# Supplementary Note: Side-Chain Replacements in a Two-Helix Interface on a Viral Histone-Like Protein

A tryptophan on a helix is the most distinctive residue of this site: a broad aromatic surface with leucines, a serine and a threonine nearby, and an arginine and a histidine further along. The target is the viral histone-like protein from Psittacicella, a relative of small DNA-binding proteins. The binder is a 71-residue minibinder. Every structure and every outcome below is computed from models, not measured, so each effect on binding is a prediction.

Target sequence: MSKELELNKTSVNELLTVKELLTLFKNNLKESGNASLVKLSDDEEFVRQLLDTWVESLKASLLAGRKVRVHNLGSFATKYRPERKFSNPLTGSVSTAPAHVNVAFTSSKTLKDLVSSNENLVKAHKDFEEKKATK

Starting design: SLSIREKVRLVIDAFADIMASEFDEVRRRGGSGSDDTRDALSDLEDAQSNFLDFISRFISKNGLDLEAIMS

Backbone model:
Amino acid sequence: MSKELELNKTSVNELLTVKELLTLFKNNLKESGNASLVKLSDDEEFVRQLLDTWVESLKASLLAGRKVRVHNLGSFATKYRPERKFSNPLTGSVSTAPAHVNVAFTSSKTLKDLVSSNENLVKAHKDFEEKKATK
Amino acid sequence: SLSIREKVRLVIDAFADIMASEFDEVRRRGGSGSDDTRDALSDLEDAQSNFLDFISRFISKNGLDLEAIMS
């Protein structure tokens, strides 16, 4: 587990910006214990290009119909959703939801266990839901 | 300061070192031909394949040549 994850405040449903993600990635390279990665961690533009290219590779693989297993994280796949029809029983009219393809993620067991056992994350979600209910 | 070619070489070398260590750990931890060990090795093989695709795209995008990087 990276030190930054342990130091970060739990922030349910808050967007992590692209700049924040890049900073996290650079910090993880710096803390990796690999001399080459530590050396590279200070070059923000190079690190940004690595991150962007990895994202491009994942997207290209999914567009080619491939299932992508990401080590210790989970798997991405495309899923077929067939056409659905339903009728209004009062008028007899028929509506159609067209067939399409979705992207689906299935987390690894390791990630599921880490998330489900994180008491701070559970508490933060409970607090978020309580604030919504009292509005 | 390092050229982009030299930086890409450092990434490749780092990945090779990490993968070697990960394979050794899986074999050491598992020991036998169990289904769990086999799945862990398959997961690492997928990681290698994904890295090769990623780094090839990065090299091409930057107008580089793999043989020049590895020379």

The tryptophan is Trp54 of the target. In the starting design, two binder helices cover the site. Helix 1 places Ile4, Lys7, Val8 and Val11 against target Phe46, with Leu10 on Ser36 and Leu40, and Ala14 on Leu37. Lys7 also forms a salt bridge with target Asp43. Helix 2 sets Phe54 against Leu50, Thr53 and Trp54, and Phe58 against Phe46, Gln49, Leu50 and Thr53. At its other end, Ser42, Asp43, Asp46 and Asn50 of the binder engage target Arg69. The starting design is the first current lead, and each mutant is compared with the lead of its moment.

## E22R

This mutant exchanges an acidic side chain on binder helix 1 for a basic one. It scores below the current lead, which stays unchanged. Residue 22 only grazes target His71, both as glutamate and as arginine. The differences appear elsewhere: Ser42 and Asn50 of the binder no longer hydrogen-bond to Arg69, while Lys7 gains contact with target Asp43. Nothing at position 22 itself accounts for the result, and how the replacement would cause the distant losses is unclear.

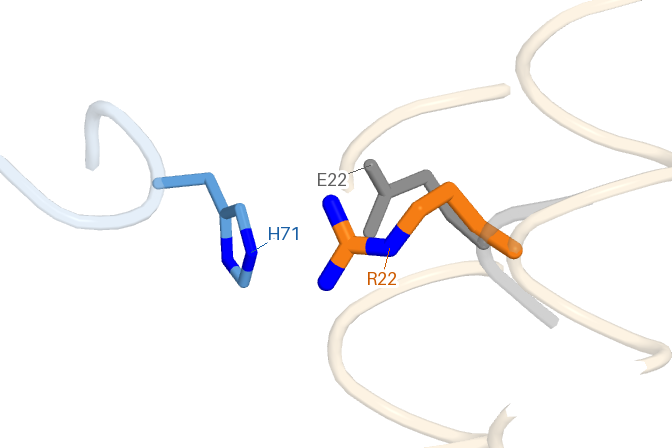
The E22R replacement on the binder (old side chain gray, new one orange), with target residue His71 in blue. Here and below, any dashes link polar atoms that lie close in one sampled model; the text counts only contacts that most of the models share.

## V11F, R57N and F58Y

Three replacements come together here, one on helix 1 and two on helix 2. The mutant scores far below the current lead and is set aside. Before the change, Val11 touches target Phe46 and Leu50, Arg57 contacts Thr53 and hydrogen-bonds to Ser57, and Phe58 covers Phe46, Gln49, Leu50 and Thr53. Afterwards the model offers no reliable placement for any of the three new side chains. A bulkier residue 11 or a polar hydroxyl at 58 might disturb the apolar contacts, but the three effects cannot be separated.

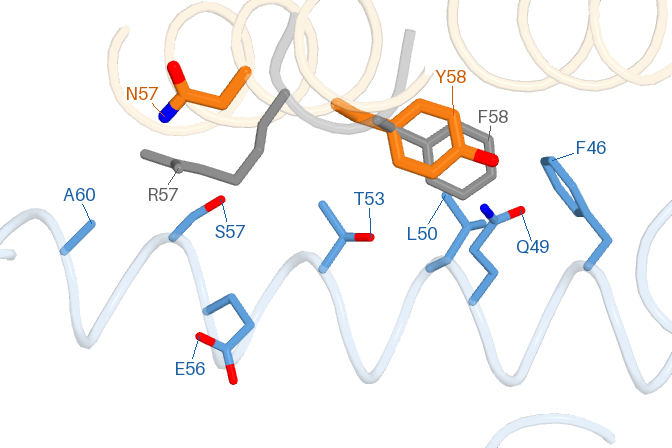
The F58Y and R57N replacements, with target residues Phe46, Gln49, Leu50, Thr53, Glu56, Ser57 and Ala60.

## F58Q

A single replacement on helix 2 turns an aromatic side chain into a polar amide. By the model, this mutant is much less likely to bind than the current lead, which is retained. Gln58 still reaches target Gln49, Leu50 and Thr53, and adds a hydrogen bond to Thr53, but contact with Phe46 is gone. Lys61 and Asn62 gain hydrogen bonds to Thr53 and Gln49, whereas Ser42 loses its backbone hydrogen bond to Arg69 and Arg57 loses its contacts with Thr53 and Ser57. The likely reason is polarity: an amide is a poor substitute for an apolar ring beside Leu50, and the new hydrogen bonds do not make up for it.

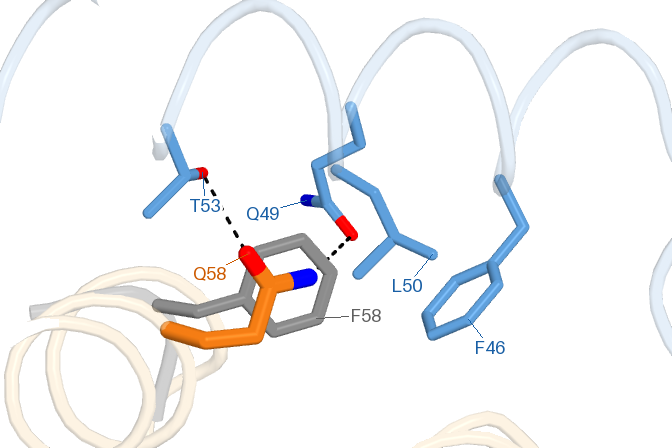
The F58Q replacement, with target residues Phe46, Gln49, Leu50 and Thr53.

## L10F, S42D and F58L

This mutant enlarges an apolar residue on helix 1, adds an acid at the start of helix 2, and trades the phenylalanine at 58 for leucine. It scores below the current lead and is not carried forward. Phe10 keeps the contacts of Leu10 with target Ser36 and Leu40 and adds Lys39. Asp42 merely grazes Arg69, where Ser42 made hydrogen bonds. Leu58 holds on to Gln49, Leu50 and Thr53 but gives up Phe46. Around them, Asp43 loses contact with Arg69 and its hydrogen bond to His71, while Asp46, Asp53 and Lys61 gain contacts. With gains and losses this mixed, the contacts do not show which replacement is costly.

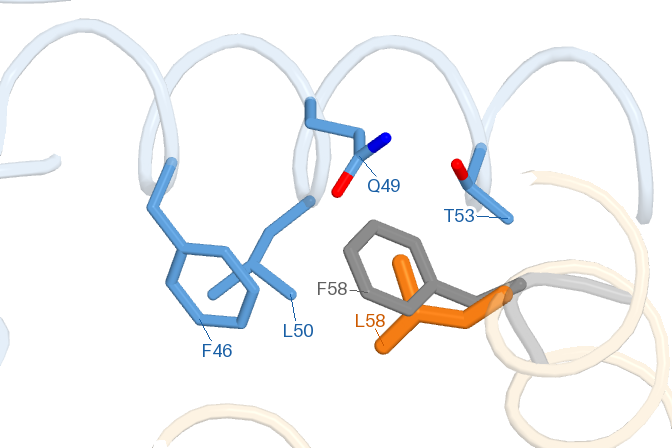
The F58L replacement, with target residues Phe46, Gln49, Leu50 and Thr53.

## K7Y, L44R and F58I

Here a helix 1 lysine becomes tyrosine, and on helix 2 a leucine becomes arginine and Phe58 becomes isoleucine. The modelled interaction gets far weaker, so the current lead stands. Tyr7 still lies on target Leu40 and Phe46 and now touches Asp43, but it cannot keep the salt bridge that Lys7 made there. Arg44 no longer has the reliable contact with His71 that Leu44 had. Ile58 retains only Thr53 of the four residues Phe58 covered. The lost charge pair and the reduced apolar contact may both contribute, though no single replacement can be blamed.

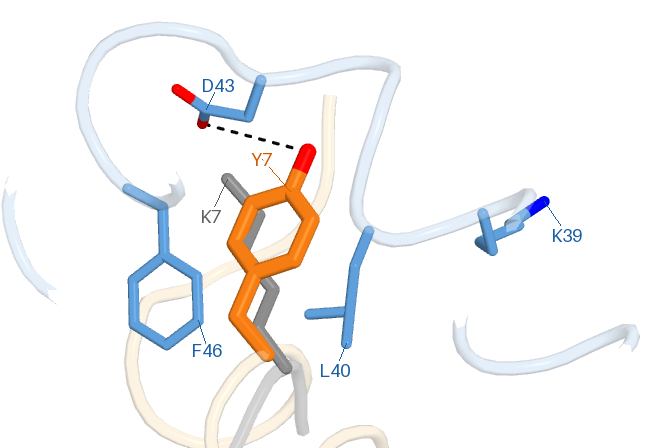
The K7Y replacement, with target residues Lys39, Leu40, Asp43 and Phe46.

## N50F

One replacement in the middle of helix 2 exchanges a polar amide for an aromatic ring. The mutant scores above the current lead and takes its place. Asn50 had used its side chain to hydrogen-bond to the backbone of target Arg69. Phe50 gives that up and instead covers Trp54, Ser57, Leu58 and Val68. The probable reason is that a large apolar ring suits a surface formed largely by a tryptophan, a leucine and a valine, and is worth more here than one hydrogen bond.

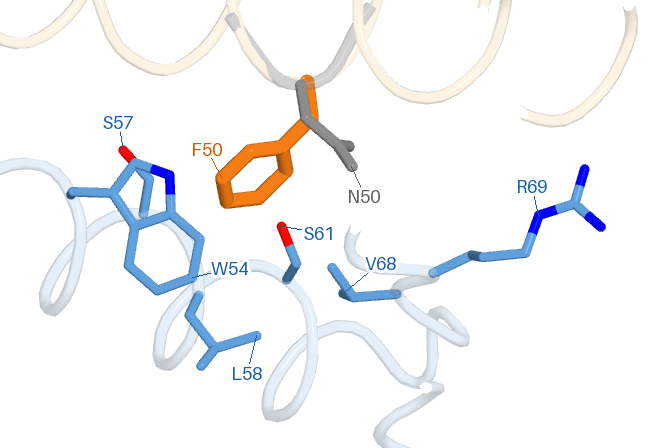
The N50F replacement, with target residues Trp54, Ser57, Leu58, Ser61, Val68 and Arg69.

## D43A, D53V and F58L

Three helix 2 positions change on top of Phe50: two aspartates become small apolar residues, and Phe58 becomes leucine. This combination is predicted to stabilize the complex further, and it becomes the current lead with all three replacements. Ala43 keeps contact with target His71 but loses the salt bridge to Arg69 and the hydrogen bond to His71. Val53 rests on Ser57, which Asp53 only grazed. Leu58 keeps Gln49, Leu50 and Thr53 without Phe46. Lys61 and Asn62 both gain contact with Gln49, the latter through a hydrogen bond. Extra apolar contact may outweigh the lost polar links, but the share of each replacement is unknown.

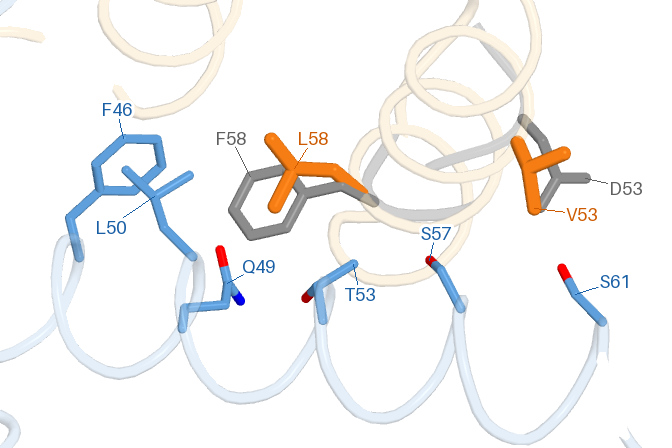
The F58L and D53V replacements, with target residues Phe46, Gln49, Leu50, Thr53, Ser57 and Ser61.

## L44A

This mutant trims a leucine on helix 2 to alanine. It scores below the current lead, which is kept. Neither side chain makes a reliable contact with the target; the touch on His71 seen in the starting design is already absent from this lead. The interface therefore does not explain the drop. One possibility is that the larger apolar side chain helps the binder hold its own shape.

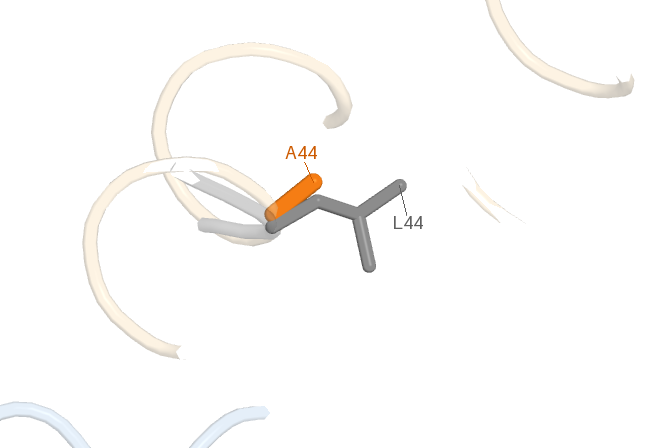
The L44A replacement, with no target residue close enough to be drawn.

## E22R on the newer lead

The charge reversal on helix 1 is repeated in the changed background. This time the mutant scores level with the current lead, and the lead is left as it is. Neither Glu22 nor Arg22 makes a dependable contact with the target, which fits the absence of an effect. The earlier drop with this same replacement thus depends on the background in which it is made.

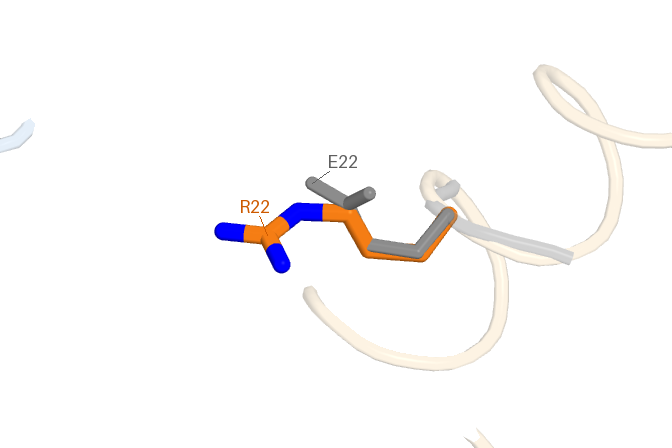
The E22R replacement in the newer lead, with no target residue close enough to be drawn.

## K61H

Near the end of helix 2, a lysine becomes histidine. The model sees practically no difference from the current lead, which remains. Lys61 contacts target Gln49, hydrogen-bonds to Thr53 and forms a salt bridge with Glu56; His61 only grazes Gln49 and Thr53. Ala43 also loses its contact with His71. Since so much disappears at so little cost, the polar links of residue 61 probably contribute little to the predicted binding.

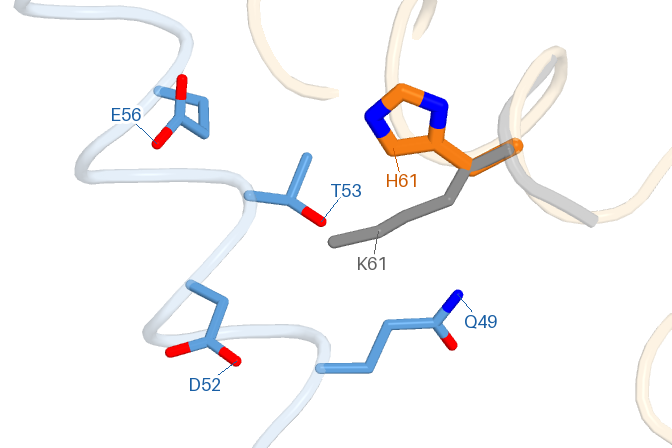
The K61H replacement, with target residues Gln49, Asp52, Thr53 and Glu56.

## A16R, E22R and R57L

Two arginines enter helix 1 while one leaves helix 2 for leucine. The mutant is about as likely to bind as the current lead, by the model, and is not adopted. Arg16 finds no reliable partner, as was true of Ala16, and Arg22 grazes target His71. Arg57 rests on Ser57; Leu57 does the same and adds Glu56. One modest contact gives way to a similar one, which may be why the balance hardly moves.

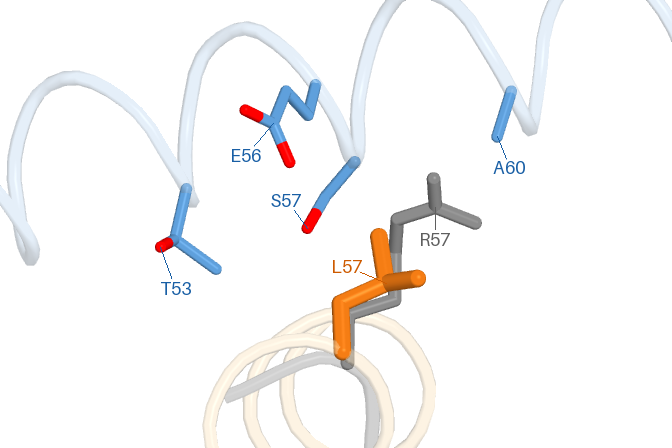
The R57L replacement, with target residues Thr53, Glu56, Ser57 and Ala60.

## V11I, I18L and N62T

Two conservative apolar exchanges on helix 1 accompany a polar one on helix 2. Together they are predicted to destabilize the complex severely, and the current lead holds. Ile11 keeps target Phe46 and Leu50 and adds Leu40. Leu18 loses the faint touch Ile18 had on Asn34 and Leu37. Thr62 only grazes Gln49, where Asn62 made a hydrogen bond. Leu10, Ala43 and Val53 lose contact with Lys39, His71 and Ser57 respectively. The missing hydrogen bond may play a part, but the contacts do not explain so large a drop, nor say which replacement drives it.

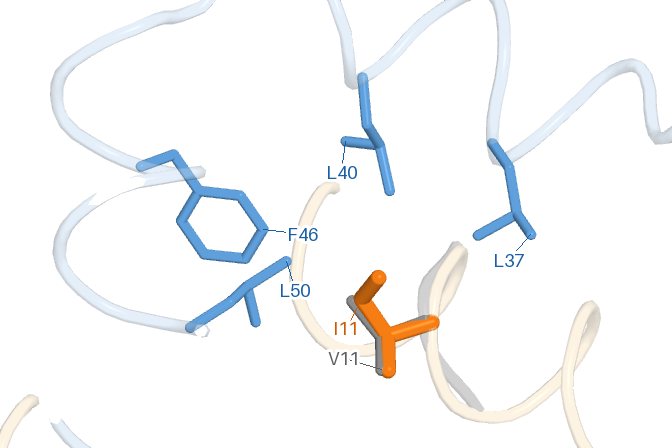
The V11I replacement, with target residues Leu37, Leu40, Phe46 and Leu50.

## D17E, E22R and R57L

This mutant lengthens an acidic side chain on helix 1 and combines it with two replacements already seen. Its score matches that of the current lead, which is not replaced. Glu17 hydrogen-bonds to target Asn34, a residue Asp17 only grazed. Arg22 has no reliable contact, and Leu57 again covers Glu56 and Ser57. The added hydrogen bond brings no visible gain, perhaps because it lies at the edge of the contact area.

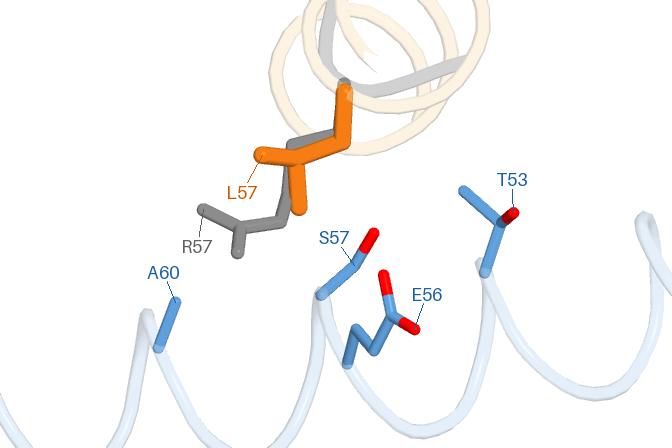
The R57L replacement made alongside D17E and E22R, with target residues Thr53, Glu56, Ser57 and Ala60.

## I4S

At the start of helix 1, an apolar isoleucine becomes a small polar serine. The predicted binding is essentially unchanged, and the current lead stays. Ile4 rests on target Phe46, whereas Ser4 has no reliable contact, and Val11 loses its touch on Leu50. The change is probably tolerated because Lys7, Val8 and Val11 still cover Phe46.

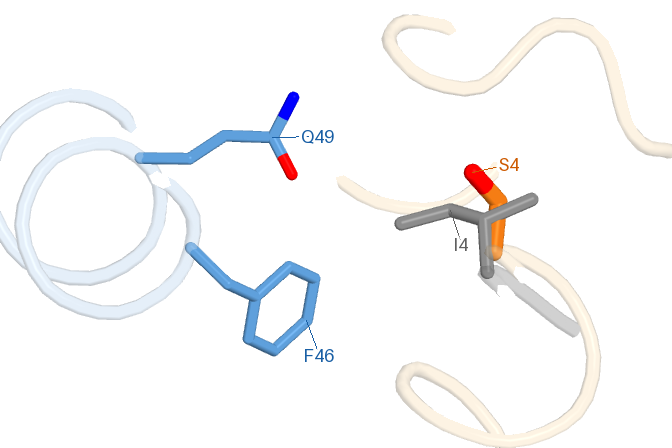
The I4S replacement, with target residues Phe46 and Gln49.

## K61R

Lysine 61 on helix 2 now becomes arginine, preserving its positive charge. The mutant scores on a par with the current lead, which is retained. Arg61 reproduces every contact of Lys61: Gln49, the hydrogen bond to Thr53 and the salt bridge with Glu56. Only Ala43's contact with His71 disappears. Like charge making like contacts is a sufficient explanation.

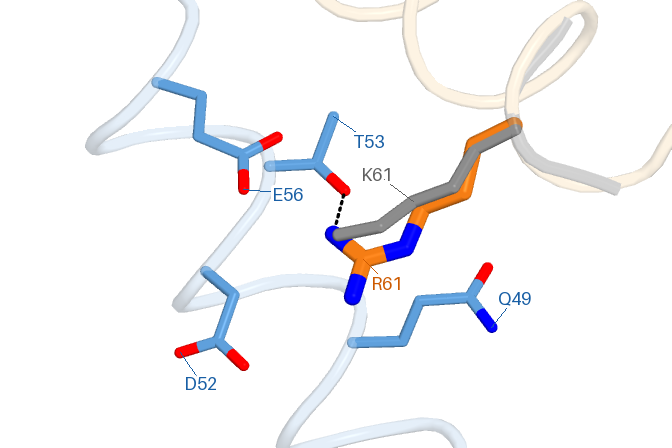
The K61R replacement, with target residues Gln49, Asp52, Thr53 and Glu56.

## D13I, S42A and F50Y

An acid on helix 1 becomes isoleucine, while on helix 2 a serine becomes alanine and Phe50 gains a hydroxyl as tyrosine. The mutant scores below the current lead and is not carried forward. Residue 13 grazes target Ser36 in either form, and Ala42 loses the faint touch Ser42 had on Arg69. Tyr50 keeps Trp54, Ser57, Leu58 and Val68 and hydrogen-bonds to the backbone of Trp54 and Leu58. Ala43 and Val53 lose their contacts with His71 and Ser57. A polar hydroxyl in a largely apolar spot could carry a cost, but the other two replacements may be responsible instead.

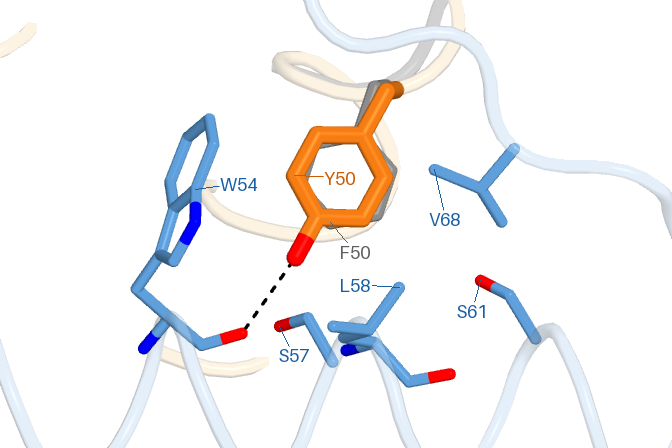
The F50Y replacement, with target residues Trp54, Ser57, Leu58, Ser61 and Val68.

## The best design

The best design overall is the lead carrying D43A, N50F, D53V and F58L. It scores far above the starting design, and its modelled interface is confident.

Final design: SLSIREKVRLVIDAFADIMASEFDEVRRRGGSGSDDTRDALSALEDAQSFFLVFISRLISKNGLDLEAIMS

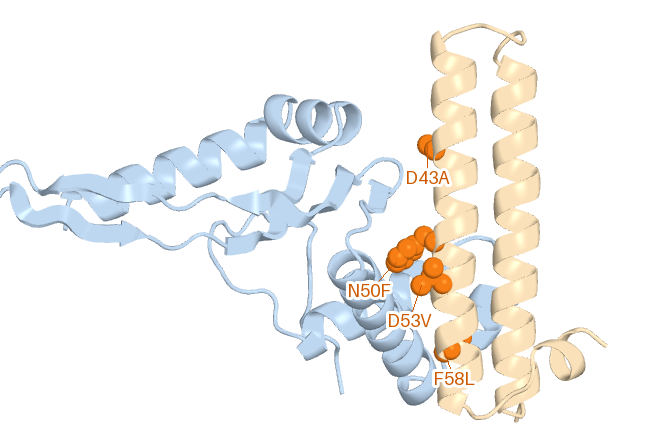
The whole final complex, target pale blue and binder pale orange, with the side chains that differ from the starting design as orange spheres.

## What this target wants from a binder

The predictions favor an apolar helix 2 along target Trp54. Position 50 carries the clearest lesson: phenylalanine, tested alone, improves on asparagine by covering Trp54, Leu58 and Val68. Tyrosine there is doubtful, since it was tried only in company. Phe54, never varied, also lies on Trp54.

Position 58 favors an apolar side chain over Leu50 and Thr53. Glutamine alone is strongly disfavored. Leucine belongs to the best design but also to a weaker combination, while tyrosine and isoleucine appear only in groups that score far lower. Alanine at 43 and valine at 53 are supported only together with Leu58.

On helix 1, the model places apolar residues against Phe46 and Leu40. Both changes at Val11 sit in combinations that fall far, so keeping valine is the cautious choice. Lys7 pairs with target Asp43, and its one replacement also came in a poor group. Leu44 is best kept, even without a reliable target contact.

Arg69 of the target is met by acids in the final model, Asp39 and Asp46, neither of them tested. Positions 4, 57 and 61 tolerate the changes tried in the later lead, as does 22, although E22R scored lower in the starting design. The pattern to avoid is polarity added over the apolar surface in exchange for a hydrogen bond or two: the predictions reject it clearly at 58 and perhaps at 50.